Biochemist: The target is a TetR family regulatory protein from Carnobacterium.

Target sequence: MPTQTFFNLPIDKQKRLLDAASTEFSRVPLTEASINNIIKLAEISRGSFYQYFKDKEDLYYYFFATLKQDSKKMLEDCLKEANGDLFLGYQNYFPKMLTMITEDKQASFFKHMFLHMDYRTSREVTPEAMKKRECEHKKDRHHNHFADFVNADLLKIDSDEDFHSLFKVMMTFLFQTIGDAFAKELPRDEVIASFNKKLFWLRDGVYVKSEGEK

Starting minibinder sequence: RDLEEIEFLINIALIASMSDDDGIIDGAFDLMEELKKELDELLDNTDDPEERKEIRQAKRLLAFYRVMPYFF

Structural biologist: All the structures and binding changes here are computational predictions, not experimental observations.

Biochemist: The first round is M68L, in the binder's third helix. Gain, loss or no change?

Structural biologist: A predicted loss, so the starting design remains the parent. Binder M68 rests against target I101 and F114, whereas leucine meets target F175 instead. Binder M18 and Y65 also lose touch with target T172 and Q176, respectively. Methionine's longer, unbranched chain probably reaches a hydrophobic recess that leucine cannot.

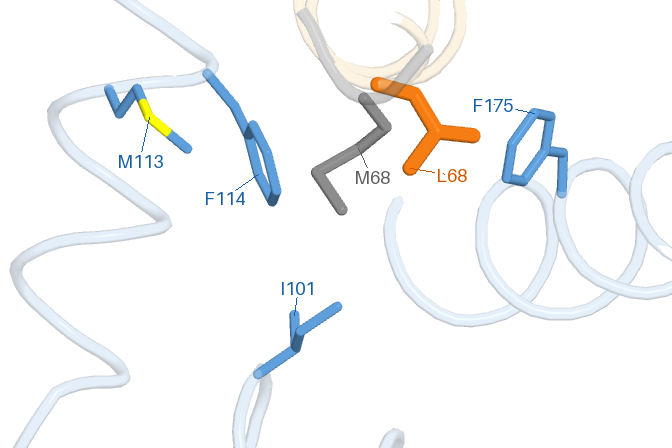
M68L beside target I101, F114 and F175, with the old side chain gray, the new one orange and target residues blue. In every panel, a dashed line is a polar contact in that particular model; the description keeps to bonds found in a majority of the models.

Biochemist: Does E33Y, in the second helix, leave affinity intact?

Structural biologist: Predicted affinity actually increases, and E33Y is carried forward. The glutamate only grazes target Y119, while tyrosine lies against both Y119 and R120. A broad ring plausibly suits that aromatic and arginine surface better than a small carboxylate does.

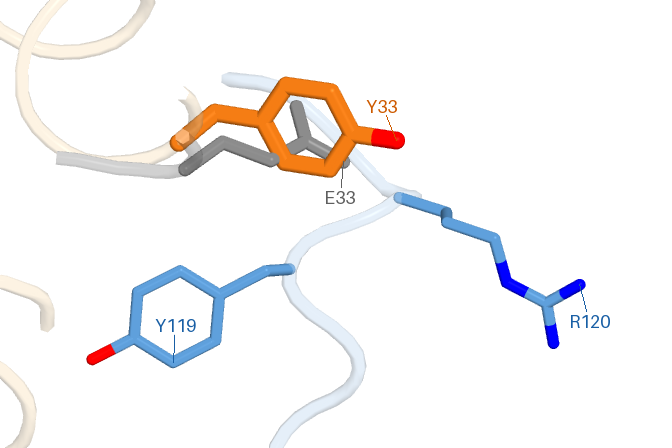
E33Y beside target Y119 and R120.

Biochemist: Do D20Q, in the loop after the first helix, and R66T, in the third helix, weaken the interaction?

Structural biologist: Yes, the modelled interaction weakens, and the parent stays. Binder D20 forms a hydrogen bond with target H164 and a salt bridge with target K168. Neutral glutamine keeps only the hydrogen bond. At binder position 66, both residues touch target Y119. The missing charge pair is a likely cause, though the two mutations aren't separated.

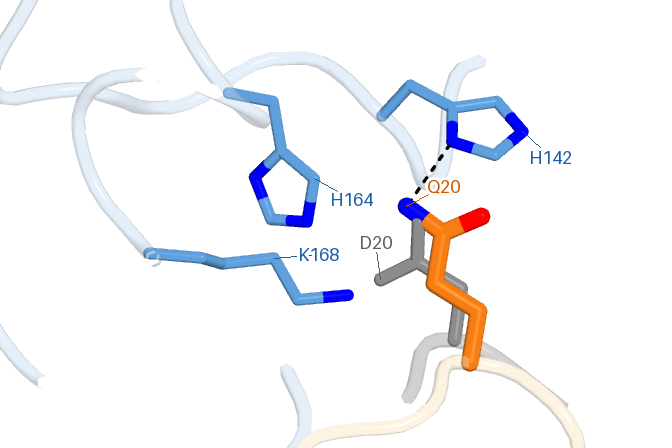
D20Q beside target H142, H164 and K168.

Biochemist: Is the variant with R60K, in the third helix, a stronger or weaker binder than the parent?

Structural biologist: Neither; it is predicted to bind about equally, so arginine stays. Lysine preserves the salt bridge to target E185 and the contacts with F182 and A183, but gives up the hydrogen bonds to their backbone. A long, positively charged side chain may supply most of what this spot needs.

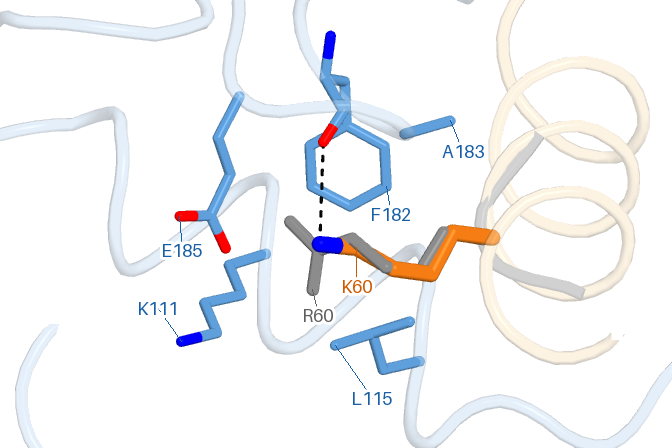
R60K beside target F182, A183 and E185.

Biochemist: Tell me plainly whether Q57R with A63Y, both in the third helix, helps or harms.

Structural biologist: The pair harms predicted binding badly and is dropped. Binder Q57 touches target A183 and K184, while arginine keeps only A183. Tyrosine at binder position 63 extends the contact from target F114 to L115 and Y119, but the backbone hydrogen bond to Y119 disappears. Nearby, binder R60 loses its salt bridge to target E185 and its hydrogen bond to F182. The bulky ring may displace the helix, or target K184 may repel the new arginine.

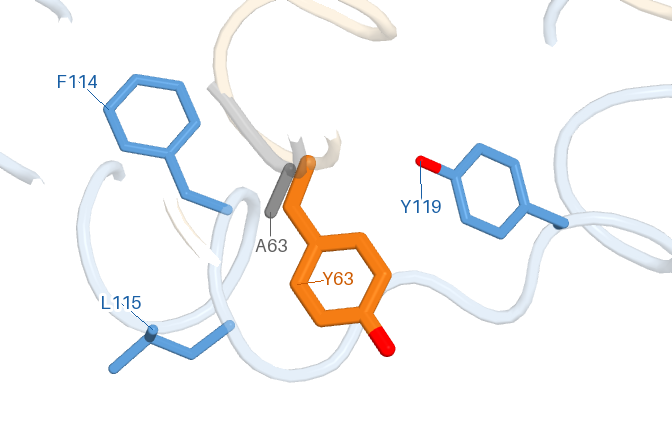
A63Y beside target F114, L115 and Y119.

Biochemist: Is F29Y in the second helix, with A63G and Y70G in the third, bad news for binding?

Structural biologist: No, the prediction is good news, and all three enter the parent. Binder Y29 keeps the contact with target R123 and adds S122. Binder G63 leaves target F114 but retains the backbone hydrogen bond to Y119. Binder Y70 hydrogen-bonds to target K68 and T126 and leans on M130, whereas glycine merely brushes K68 and T126.

Those losses don't explain a gain. Elsewhere, however, binder R66, P69 and F72 pick up target S122, F175 and Y93, respectively. Removing bulk may let the end of the helix settle better, but no single mutation can take the credit.

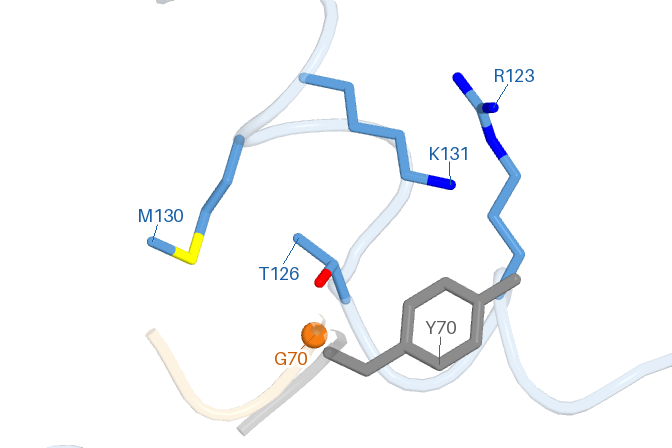
Y70G beside target R123, T126 and M130.

Biochemist: Next come D20E, Y29Q and, at the binder's C-terminus, F72N. Gain, loss or no change?

Structural biologist: A large predicted loss, so none is kept. Binder F72 nestles among target Y93, M97, M171 and F175, and asparagine reaches only the last two. Binder E20 still hydrogen-bonds to target H164 but misses the K168 salt bridge despite its charge, suggesting that length matters. Binder Q29 keeps target R123 and loses S122. A polar amide in a greasy pocket is a plausible cost, although all three may contribute.

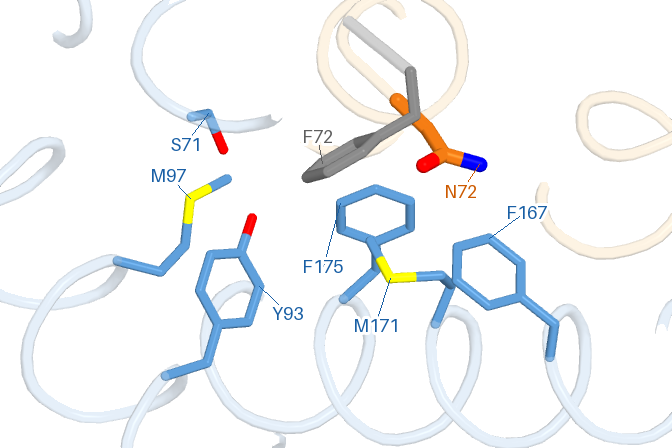
F72N beside target Y93, M97, M171 and F175.

Biochemist: Does D26E in the second helix, with F64W, M68Y and P69F in the third, leave affinity intact?

Structural biologist: No, predicted binding drops sharply, and the parent stands. This variant cannot be placed reliably on the target, so its contacts are unknown. In the parent, binder D26 pairs with target R123, while binder F64, M68 and P69 together cover a largely hydrophobic patch including target I101, F114, F175 and I178. Enlarging all three may overfill that space.

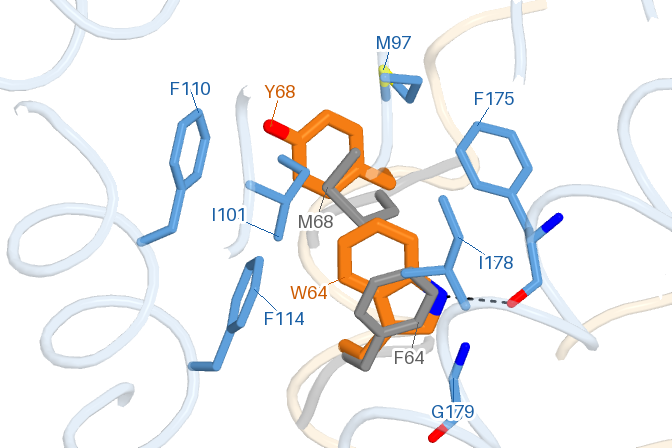
F64W and M68Y beside target I101, F114, F175 and I178.

Biochemist: Does F72M alone weaken the interaction?

Structural biologist: No, the computed interaction is essentially unaffected, and the parent keeps phenylalanine. Methionine holds on to target M171 and F175, exchanging Y93 and M97 for F167. A flexible hydrophobic chain can apparently stand in for the ring.

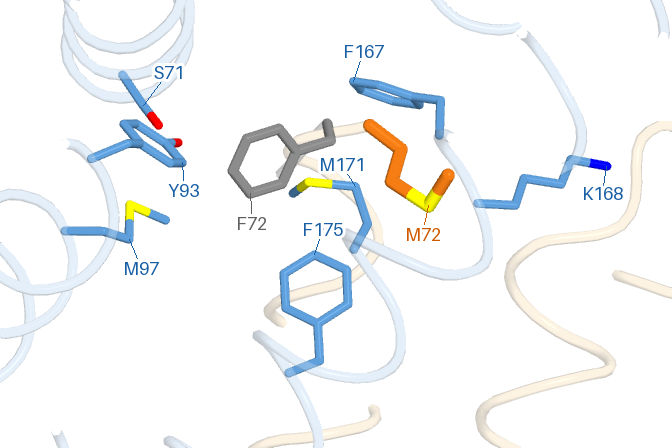
F72M beside target Y93, M97, F167, M171 and F175.

Biochemist: Take D2T near the N-terminus, M32F in the second helix, and Q57E and F71W in the third. Stronger or weaker than the parent?

Structural biologist: Weaker in the prediction, so the set is discarded. Before and after, binder position 2 has no lasting target contact, 32 skims target Y119, and 57 touches target A183 and K184. Binder F71 sits among target F64, L67, K68, S71, M97 and F110, and tryptophan adds M100. Meanwhile binder R60 loses its salt bridge to target E185 and hydrogen bond to F182, and binder L14 leaves target F175. The larger ring might shift the binder, but its effect isn't isolated.

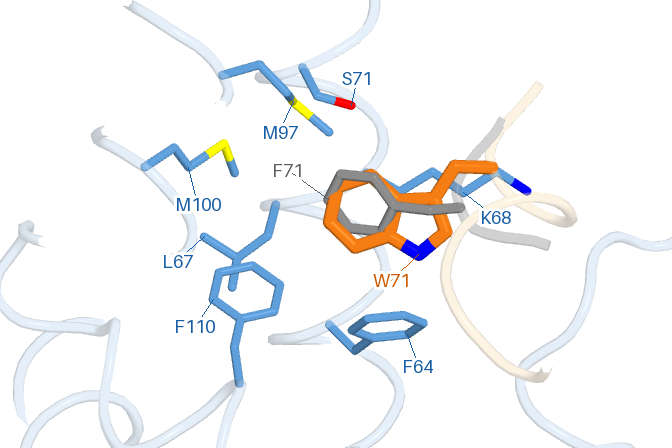
F71W beside target F64, L67, M97, M100 and F110.

Biochemist: Plainly, does V67T in the third helix help or harm?

Structural biologist: It harms predicted binding, so valine stays. Binder V67 touches target F64, M113 and F114, and threonine loses the first of these. The binder's own F64 also parts from target F182. Threonine is similar in shape but swaps a methyl for a hydroxyl, which is probably costly to bury among nonpolar side chains.

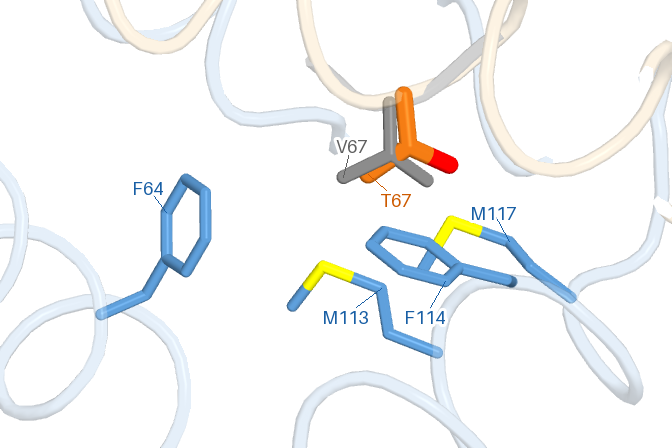
V67T beside target F64, M113 and F114.

Biochemist: Is L14F in the first helix, together with R66E, bad news?

Structural biologist: No, it's good news for predicted binding, and both join the parent. Binder L14 touches only target F175, while phenylalanine spans T172, F175 and Q176. Binder R66 hydrogen-bonds to target S122 and the Y119 backbone, whereas glutamate makes only glancing contacts. Binder K36 gains a hydrogen bond to the backbone of target M117, and binder P69 trades target F175 for P127. The ring's wider coverage is an appealing explanation, but the mutations arrive together.

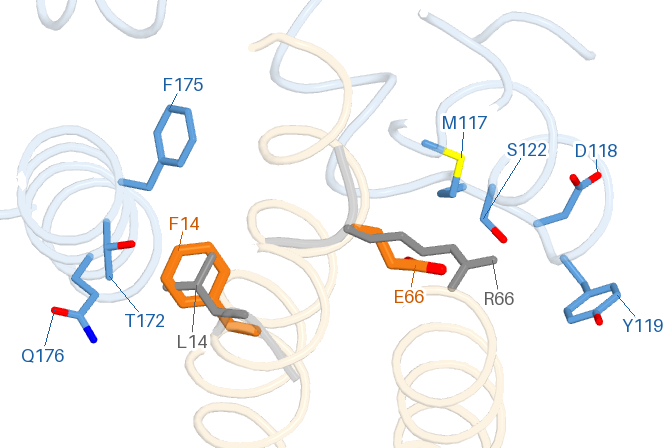
R66E and L14F with target M117, Y119, S122, T172, F175 and Q176.

Biochemist: Gain, loss or no change from F64H with V67H in the binder's third helix?

Structural biologist: A large computed loss, and the parent is unchanged. Binder F64 lies against target F114, F175, I178, G179 and F182. Histidine covers less of that surface, though it hydrogen-bonds to the backbone of F175 and G179. Binder H67 loses valine's contact with target F64 and bonds to the backbone of target M113 and M117. The salt bridge from binder D26 to target R123 also goes. The new hydrogen bonds apparently cannot repay the cost of burying polar rings here.

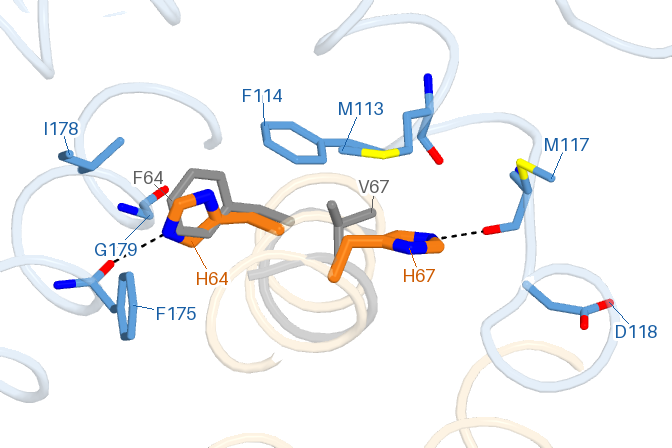
F64H and V67H beside target M113, F114, M117, F175 and G179.

Biochemist: Does F14D leave affinity intact?

Structural biologist: No, expected affinity falls steeply, so phenylalanine stays. Aspartate gives up the ring's contacts with target T172, F175 and Q176 and finds no stable replacement. Binder F64, P69 and F72 also lose target F182, P127 and F146, respectively. This single mutation suggests that hydrophobic bulk at position 14 helps seat the third helix too.

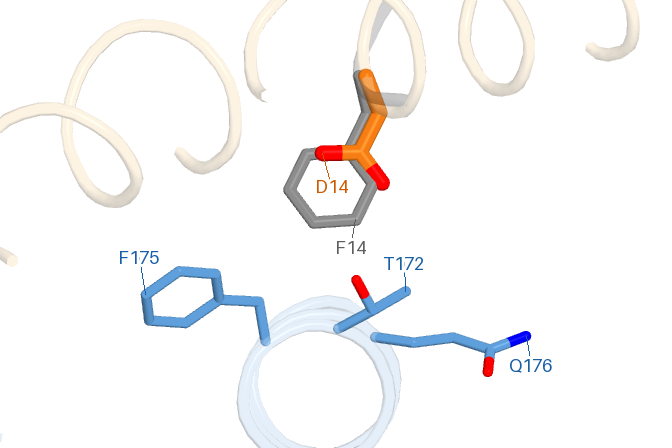
F14D beside target T172, F175 and Q176.

Biochemist: Do I15L in the first helix, D22P at the start of the second, E66M and F72M together weaken the interaction?

Structural biologist: No, the modelled interaction tightens, and all four are kept. Binder D22 sits near the like-charged target E128; proline removes that charge and rests against E128. Binder M66 makes fuller contact with target M117 than glutamate does. Either residue at binder position 15 scarcely reaches target T172 and Q176. Binder M72 retains target F167, M171 and F175 and adds K168, while shedding contacts including Y93 and F146.

Because F72M alone is about neutral in an earlier parent, relief of repulsion or the M117 contact seems a likelier source of the gain, though neither is isolated.

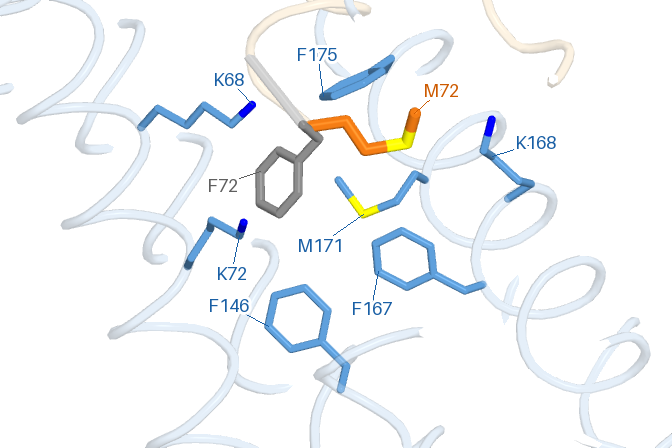
F72M beside target F146, F167, K168, M171 and F175.

Biochemist: Which design is best overall?

Structural biologist: The one from that round, which is predicted to bind far better than the start. It carries L14F, I15L, D22P, F29Y, E33Y, A63G, R66M, Y70G and F72M.

Final sequence: RDLEEIEFLINIAFLASMSDDPGIIDGAYDLMYELKKELDELLDNTDDPEERKEIRQAKRLLGFYMVMPGFM

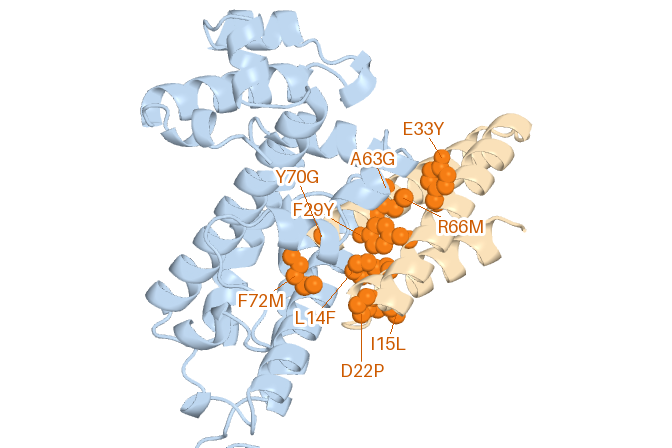
The final complex, with the target pale blue, the binder pale orange and side chains that differ from the start as orange spheres.

Biochemist: What does this target want from a binder?

Structural biologist: The predictions favor a closely fitted hydrophobic core. Binder F64, V67 and M68 gather around target F114, and binder F71 fills the pocket by target L67, M97 and F110. Near target F175, they favor phenylalanine at binder position 14 and either phenylalanine or methionine at 72.

Around that core, they favor complementary charges: binder D20 with target K168, binder D26 with target R123, and arginine or lysine at binder 60 with target E185. Tyrosine at binder 33 suits the surface by target Y119. Binder P22, Y29, G63, M66 and G70 have support only in combinations.

They argue against polar replacements in the core, even ones that add hydrogen bonds, and against leucine at binder 68. Extra bulk at binder 63, 64, 68, 69 or 71 also looks unfavorable, though that evidence comes only from grouped mutations.